Target, a DUF2218 domain-containing protein from Halopseudomonas: MPQSNATVQTLHGSAYISRLCKHWSHRFDVTLTADEGRIDFGDSKHCVLQALPDGISMEIHAPDQESLESLERVVVDHLLRMAKHDKPSDAVWTRR

Starting binder, a nanobody numbered sequentially along its chain: QVQLVESGGGLVQAGGSLRLSCAASGSISGFNSFGWYRQAPGKERELVAAIDSDGYTDYADSVKGRFTISRDNAKNTVYLQMNSLKPEDTAVYYCNFINFVLLGGRYVLTKYWGKGTPVTVSS

Structure prediction before any mutation:
Amino acid sequence: MPQSNATVQTLHGSAYISRLCKHWSHRFDVTLTADEGRIDFGDSKHCVLQALPDGISMEIHAPDQESLESLERVVVDHLLRMAKHDKPSDAVWTRR
Amino acid sequence: QVQLVESGGGLVQAGGSLRLSCAASGSISGFNSFGWYRQAPGKERELVAAIDSDGYTDYADSVKGRFTISRDNAKNTVYLQMNSLKPEDTAVYYCNFINFVLLGGRYVLTKYWGKGTPVTVSS
């Protein structure tokens, strides 16, 4: 199964993760801890976000490369909407 | 532990407007989200709009530009302003509330549903 990973730099990782999961809680099945969020998009697609001291680690799974690339864009776009205090760095995705 | 009271439904002619309300009471956390869903006869229930405690909104494509969701945090009340109504908007509309409570390092998400309020749009 195609997988992609990225890290963005921010000092507000836990806050942005929790806001994103709350925002999507009506559309998708979400699981949330203080430092980690998981979003199940259905159709064998999901994302795990982990708060780091200076960023957010993201891991995306999708059934094919086209879906993976689309999900990369959707996740980053919505994550950036949650940013109120800083501008997180650009995500550089590494596919596996 | 959370009760929802819906109001505002009814019969309206196409092109008309209705405003739905849903008031939440009980053990409400500051980290929460409201949604409006609808279900027409013979169809699956679908998300219409959502608004969270930070004010972020989400809309179904079919209602964008016609419906506006808003909330009054002091009253724990969500509103759905439905303008330019069409016969295909006919459905039972359900208020949904998601309460996020942090327990033992994990958020427990408890979902509450209203009883539903019928909306009929005549052509």

The site on the target comprises helical residues S18, R19, C21, K22, H23, S25, H26, R27, R81 and M82, strand residues V30, T31 and L32, and loop residues F28, T33, A34 and K84. All structures and binding changes here are computed predictions, not observations. Substitutions are always in the binder, and each design is built on and compared with the best design so far, initially the starting nanobody.

Problem: Assess whether N32->R/I98->V/Y107->W damages predicted binding. In CDR1, N32 grazes target K22. In CDR3, I98 rests against target S25 and H26, while Y107 pairs backbones with target L32 and lies against L32 and T33.

Solution: It does; predicted binding suffers badly, and no reliable complex emerges. A shorter residue at 98 or a bulkier ring at 107 may spoil the fit. The substitutions are discarded.

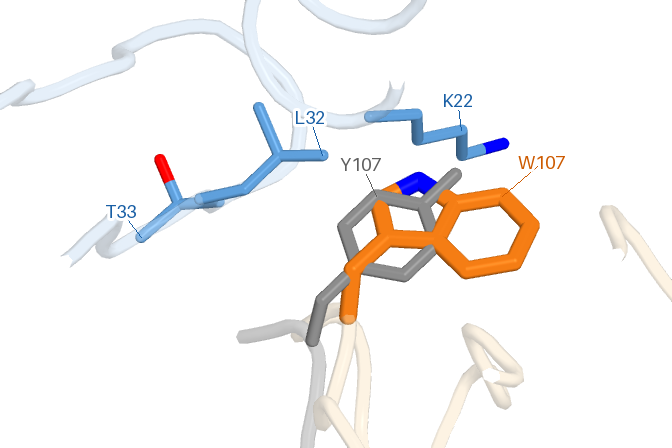
Y107->W near target K22, L32 and T33, with the old side chain gray, the new one orange and target residues blue. These views use one predicted model apiece and draw its polar contacts as dashes; the discussion ignores those that don't recur across predictions.

Problem: If F31->N/F34->M/Y56->L were made, would you expect a stronger or weaker binder? In CDR1, F31 contacts target S18 and K22, and F34's backbone hydrogen-bonds to target H26. In CDR2, Y56 hydrogen-bonds to the target's R81 backbone and contacts M82 and K84.

Solution: Weaker, in the prediction, so nothing is kept. N31 hydrogen-bonds to target K22, M34 only brushes H26, and L56 sits against H23 and M82. Losing the phenyl ring's packing at 31 may contribute, but no substitution is isolated.

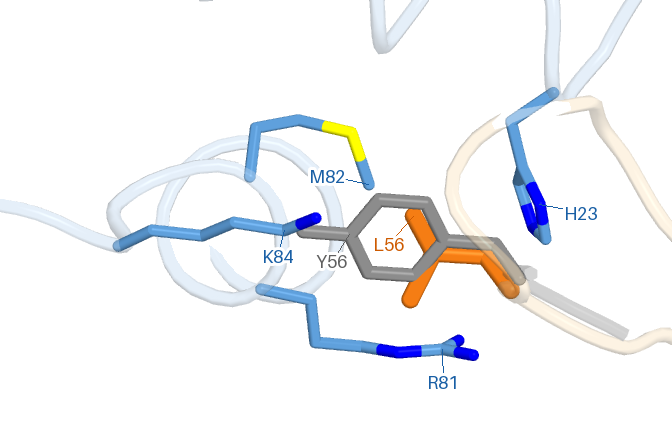
Y56->L beside target H23, R81, M82 and K84.

Problem: T57->Q/I98->S/L109->Y: good idea or bad idea for binding? T57 in CDR2 skims target H23, I98 covers target S25 and H26, and L109 in CDR3 just reaches target V30.

Solution: Bad idea; predicted binding drops sharply, with no dependable placement. Like valine, serine shrinks position 98, possibly leaving target H26 poorly covered.

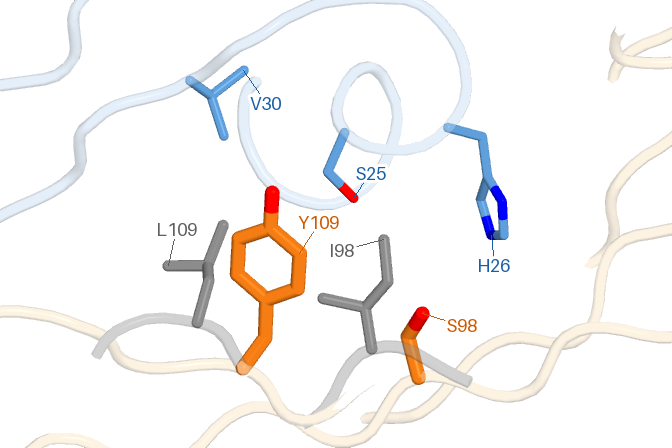
I98->S/L109->Y with target S25, H26 and V30.

Problem: Evaluate how D52->Y/S53->V/D58->T affects the binder. In CDR2, D52 lies against target K22, S53 hydrogen-bonds to it, and D58 forms a salt bridge with target R27.

Solution: It probably falls far short of the best design so far, and its docking is uncertain. Removing two acids and a hydroxyl plausibly suits this positively charged helix poorly.

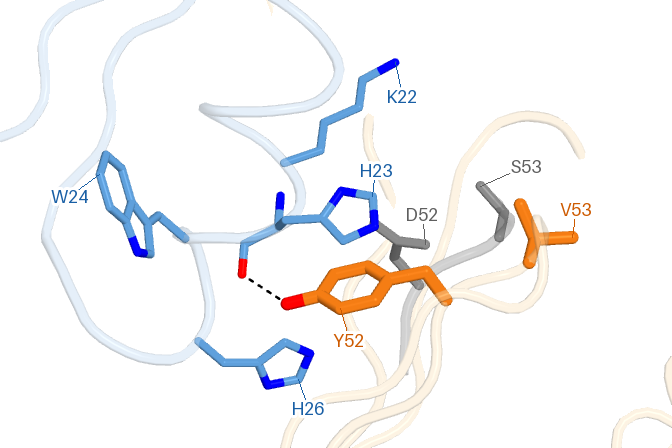
D52->Y/S53->V near target K22, H23, W24 and H26.

Problem: Is the predicted effect of Y56->G/F100->I/R106->N/Y107->L on affinity positive, negative or null? Y56 meets target R81, M82 and K84. In CDR3, F100 leans on target K22 and S25, R106 grazes target T31 through T33, and Y107 pairs with target L32.

Solution: Strongly negative, with no trustworthy complex. Three aromatic rings disappear together, which may remove too much packing surface.

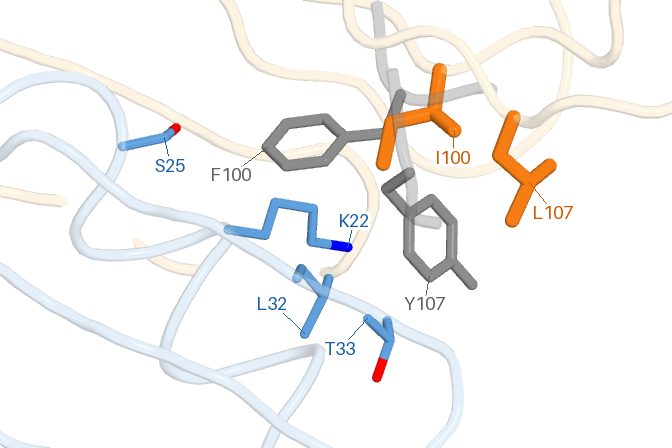
Y107->L/F100->I overlaid on the earlier design's pose, with target K22, S25, L32 and T33.

Problem: Assess whether F31->E/D54->E/Y56->W/N96->H damages predicted binding. F31 contacts target S18 and K22, D54 in CDR2 salt-bridges K22, Y56 meets target R81, M82 and K84, and N96 in CDR3 hydrogen-bonds to target H26.

Solution: It doesn't; predicted binding is about stable, and the starting design stays. E31 takes up the salt bridge to target K22, E54 pairs with R19, W56 lies against R19 and M82, and H96 keeps the bond to H26. Binder K111 gains a hydrogen bond to the target's S25 backbone, but D52 and S53 release K22. Gains and losses seem to cancel.

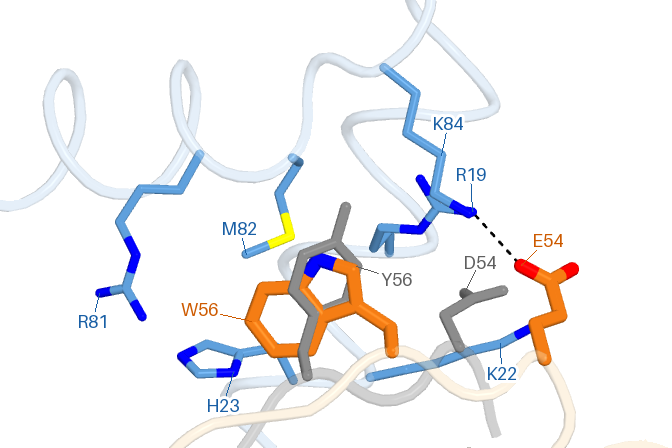
Y56->W/D54->E among target R19, K22, H23, R81, M82 and K84.

Problem: If S33->D/S53->D/D54->L/T57->I were made, would you expect a stronger or weaker binder? S33 in CDR1 nestles against target H26 and hydrogen-bonds to it. S53 and D54 engage target K22, and T57 skims target H23.

Solution: Much weaker by prediction, without a settled pose. Leucine cannot form the salt bridge at 54, and aspartate may fit poorly in the serine's place beside target H26.

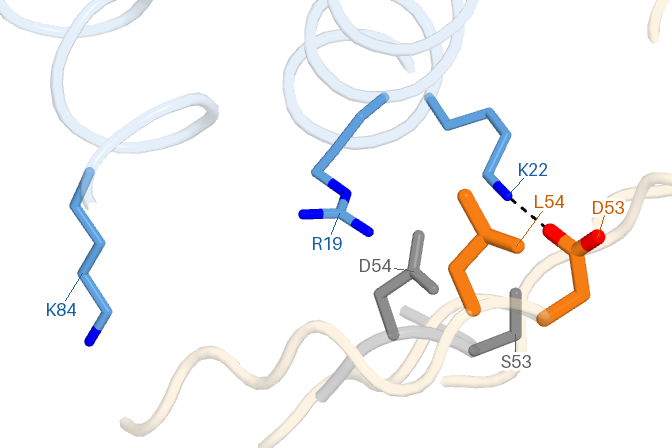
D54->L/S53->D near target R19, K22 and K84.

Problem: S33->F/S53->N/Y56->W/Y59->Q: good idea or bad idea for binding? S33 and S53 hydrogen-bond to target H26 and K22 respectively, Y56 meets target R81, M82 and K84, and the backbone of Y59 in CDR2 bonds to target R27.

Solution: Bad idea; predicted binding plunges and the docking is unreliable. W56 has already appeared in a design that held steady, so suspicion falls elsewhere, perhaps on a phenyl ring crowding position 33.

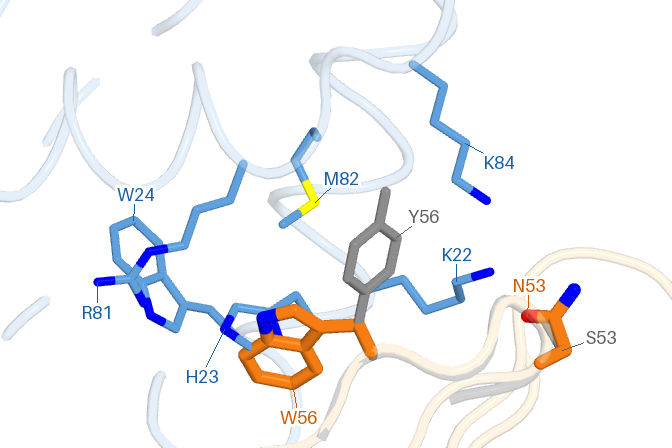
Y56->W/S53->N superimposed on the earlier design's pose, with target K22, H23, R81, M82 and K84.

Problem: Evaluate how D52->R/Y56->D/T57->P affects the binder. D52 touches target K22, Y56 reaches target R81, M82 and K84, and T57 lightly meets target H23.

Solution: It probably underperforms by a wide margin, with no credible complex. Arginine brings positive charge toward target K22, and proline may distort CDR2.

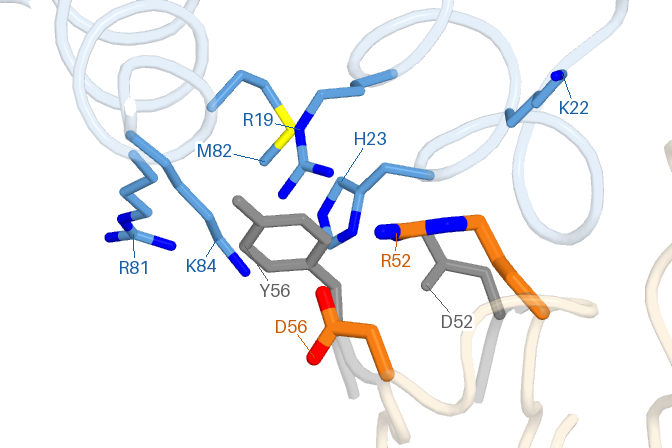
D52->R/Y56->D near target R19, K22, H23 and M82.

Problem: Is the predicted effect of S33->H/F100->Y/R106->M on affinity positive, negative or null? S33 bonds to target H26, F100 lies against target K22 and S25, and R106 skirts target T31 through T33.

Solution: Negative, and heavily so; the binder finds no convincing position. Histidine is another larger replacement for S33, again suggesting limited room, though the hydroxyl added at 100 could also matter.

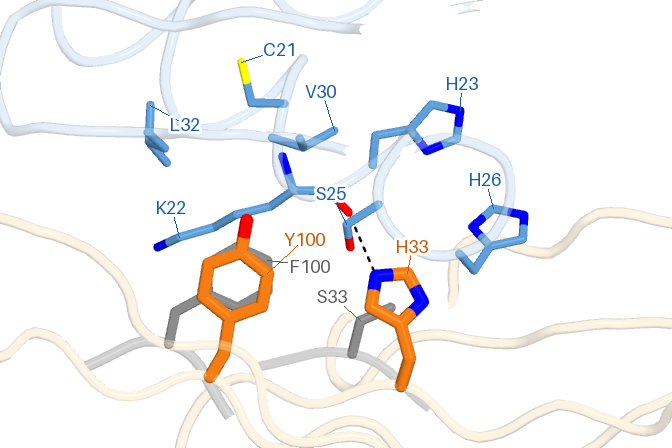
S33->H/F100->Y with target K22, S25, H26 and L32.

Problem: Assess whether D52->L/Y56->N/L109->F damages predicted binding. D52 touches target K22, Y56 meets target R81, M82 and K84, and L109 grazes target V30.

Solution: It doesn't; predicted binding is roughly unchanged, so the starting design remains. L52 contacts target K22 and H23, and F109 spreads over S25, V30 and L32, but N56 only brushes H23 and M82. Binder D54 gains a salt bridge to target R19, while F34 and S53 lose hydrogen bonds. The added packing may simply offset the losses, and an acid at 52 appears dispensable.

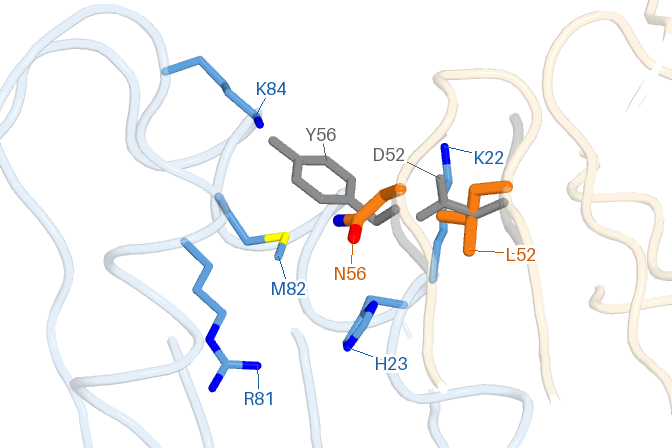
Y56->N/D52->L beside target K22, H23, R81, M82 and K84.

Problem: If S33->T/G35->R/I98->Q were made, would you expect a stronger or weaker binder? S33 bonds to target H26, G35 in CDR1 lightly touches it, and I98 covers it and target S25.

Solution: Far weaker, according to the model, which cannot place it reliably. All three positions border target H26, so added bulk and polarity may disrupt its pocket.

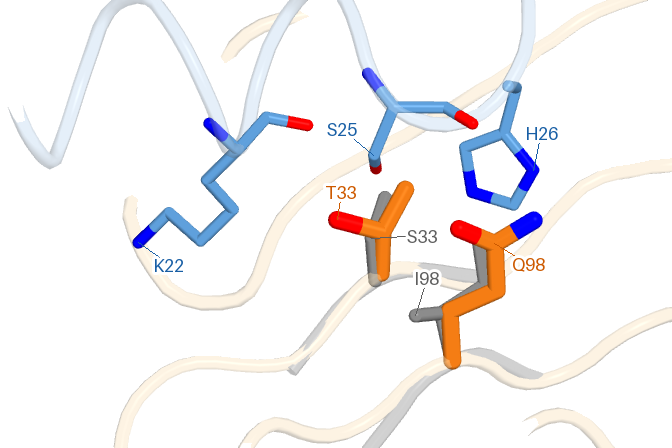
S33->T/I98->Q laid over the earlier design's pose, with target K22, S25 and H26.

Problem: F31->L/S33->G/D54->W: good idea or bad idea for binding? F31 contacts target S18 and K22, S33 bonds to target H26, and D54 salt-bridges K22.

Solution: Bad idea; predicted affinity falls steeply, with no clear pose. Glycine cannot crowd anything, so position 33 may need serine's hydroxyl as well as its small size. Losing the acid at 54 is another candidate.

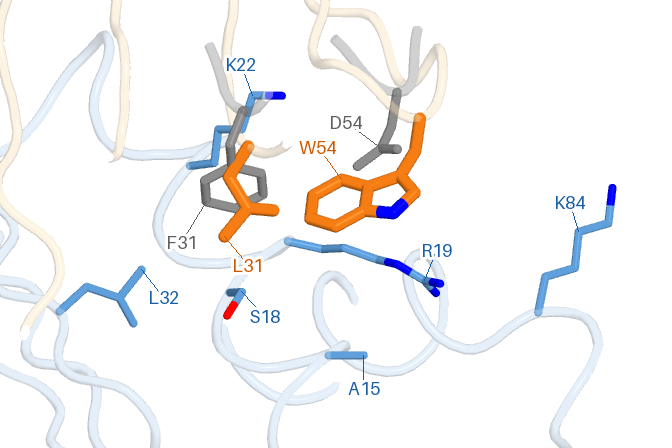
D54->W/F31->L near target S18, R19, K22 and K84.

Problem: Evaluate how G35->D/S53->D/Y59->L/Y107->E affects the binder. G35 grazes target H26, S53 bonds to target K22, and the backbones of Y59 and Y107 bond to target R27 and L32 respectively.

Solution: It probably does far worse, and no secure arrangement appears. Extra acids alone evidently do not satisfy this basic site. Here they land beside target H26 and nonpolar L32, where charge may be costly.

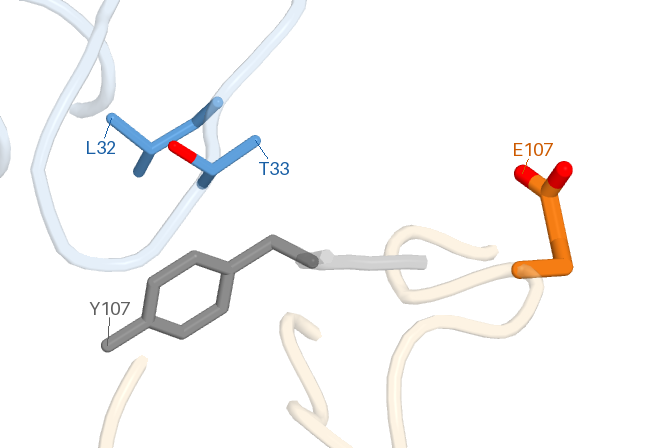
Y107->E overlaid on the earlier design's pose, with target L32 and T33.

Problem: Is the predicted effect of F31->I/G35->L/Y59->R on affinity positive, negative or null? F31 rests on target S18 and K22, G35 skims target H26, and Y59's backbone bonds to target R27.

Solution: Very negative, leaving the complex unresolved. There may be no room for a side chain at 35, and R59 could repel target R27.

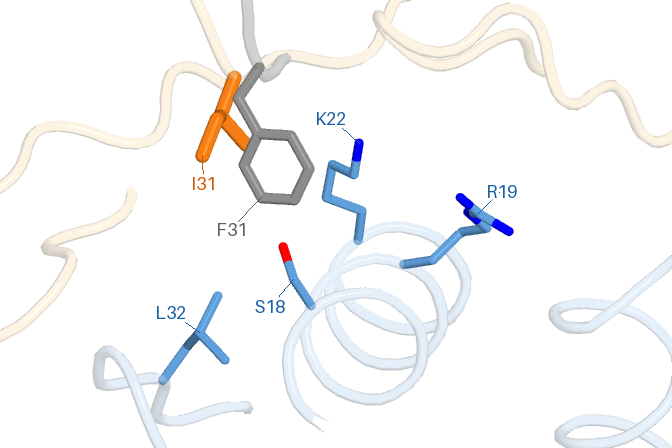
F31->I with target S18, R19, K22 and L32.

Problem: Assess whether F34->L/S53->R/Y56->L/R106->L damages predicted binding. F34's backbone bonds to target H26, S53 bonds to target K22, Y56 meets target R81, M82 and K84, and R106 grazes target T31 through T33.

Solution: It does; predicted binding suffers severely, without a believable pose. Repulsion between R53 and target K22 is one plausible cause among the four substitutions.

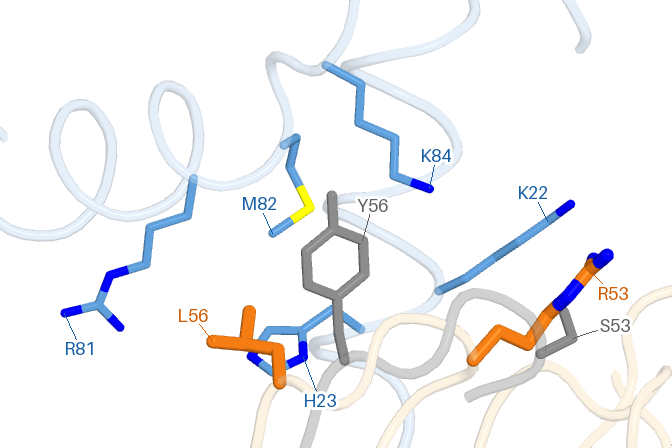
Y56->L/S53->R near target K22, H23, R81, M82 and K84.

Problem: If N96->S/I98->S/Y107->I/K111->V were made in CDR3, would you expect a stronger or weaker binder? N96 bonds to target H26, I98 covers S25 and H26, Y107 pairs with target L32, and K111 just reaches target S25.

Solution: Much weaker in the model, with doubtful docking. Two smaller residues may loosen the hold on target H26. Backbone pairing does not require tyrosine at 107, but its ring may help seat the loop.

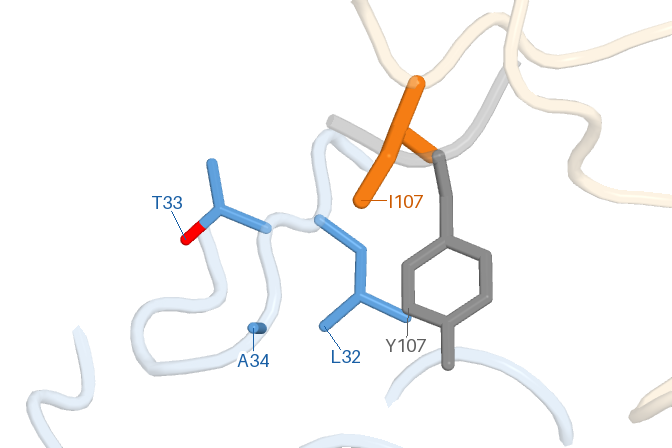
Y107->I superimposed on the earlier design's pose, with target L32, T33 and A34.

Problem: F34->M/D52->T/S53->N/Y56->I: good idea or bad idea for binding? F34's backbone bonds to target H26, D52 and S53 engage target K22, and Y56 meets target R81, M82 and K84.

Solution: Good idea; predicted affinity rises, and all four substitutions carry forward. T52 contacts target K22 and H23, N53 keeps the hydrogen bond to K22, I56 settles against R19, H23 and M82, and M34 only grazes H26. Binder D54 adds a salt bridge to target R19, and D58 reaches H23. Compact branched residues may let CDR2 sit closer to the helix. M34 and N53 also appeared in poorer designs, so the credit belongs to the combination.

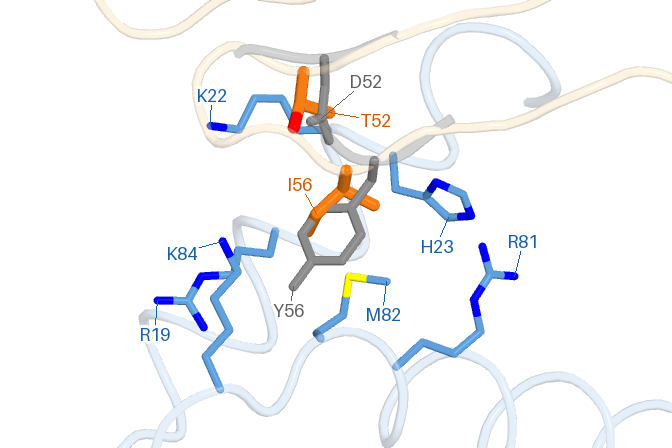
Y56->I/D52->T among target R19, K22, H23, R81, M82 and K84.

Problem: Evaluate how G30->S/I56->L/L109->I affects this new best design. G30 in CDR1 has no persistent target contact, I56 lies against target R19, H23 and M82, and L109 brushes target S25 and V30.

Solution: It probably outperforms it, and the substitutions are kept. S30 still makes no lasting contact, L56 holds target H23 and M82, and I109 sits firmly against V30. Binder D54 adds a salt bridge to target K84, G105 pairs backbones with target A34, and K111 bonds to the target's S25 backbone. Subtle reshaping may seat both loops better, though L56's presence in two poorer designs suggests its value depends on context.

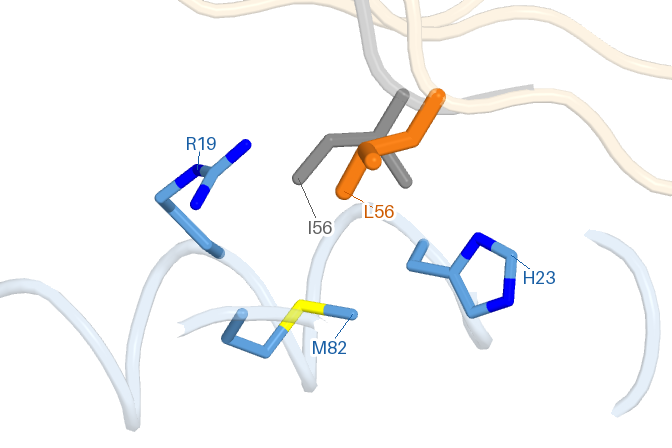
I56->L beside target R19, H23 and M82.

This last design is the best overall, carrying G30->S/F34->M/D52->T/S53->N/Y56->L/L109->I. It is predicted to bind far better than the start, with a confidently modelled interface.

Final sequence: QVQLVESGGGLVQAGGSLRLSCAASGSISSFNSMGWYRQAPGKERELVAAITNDGLTDYADSVKGRFTISRDNAKNTVYLQMNSLKPEDTAVYYCNFINFVLLGGRYVITKYWGKGTPVTVSS

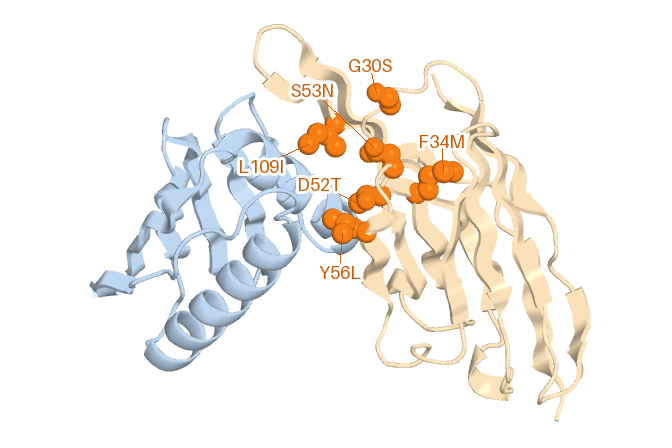
The whole final complex, with the target pale blue, the binder pale orange and side chains that differ from the start as orange spheres.

The predictions favor a snug pocket for target H26: hydrogen bonds from binder S33, N96 and framework Y37, nonpolar walls from L47, A50 and I98, and glycine left at 35. Every design altering 33, 35 or 98 fares far worse, although none changes those positions alone.

Along the target's basic surface, they favor well-placed acids, with binder D54 meeting R19, K22 and K84, and D58 meeting R27 alongside Y59's backbone. Binder F31 and compact, uncharged T52 and N53 surround target K22, while aliphatic L56 covers H23 and M82. At the target's strand, they favor backbone pairing through binder G105 and Y107, supported by the Y107 and F100 rings and by I109 against target V30.

They disfavor, always within combined substitutions, arginine at binder 52, 53 or 59, hydrophobic replacements for D54, crowding or hollowing the pocket around target H26, and replacing F100 or Y107.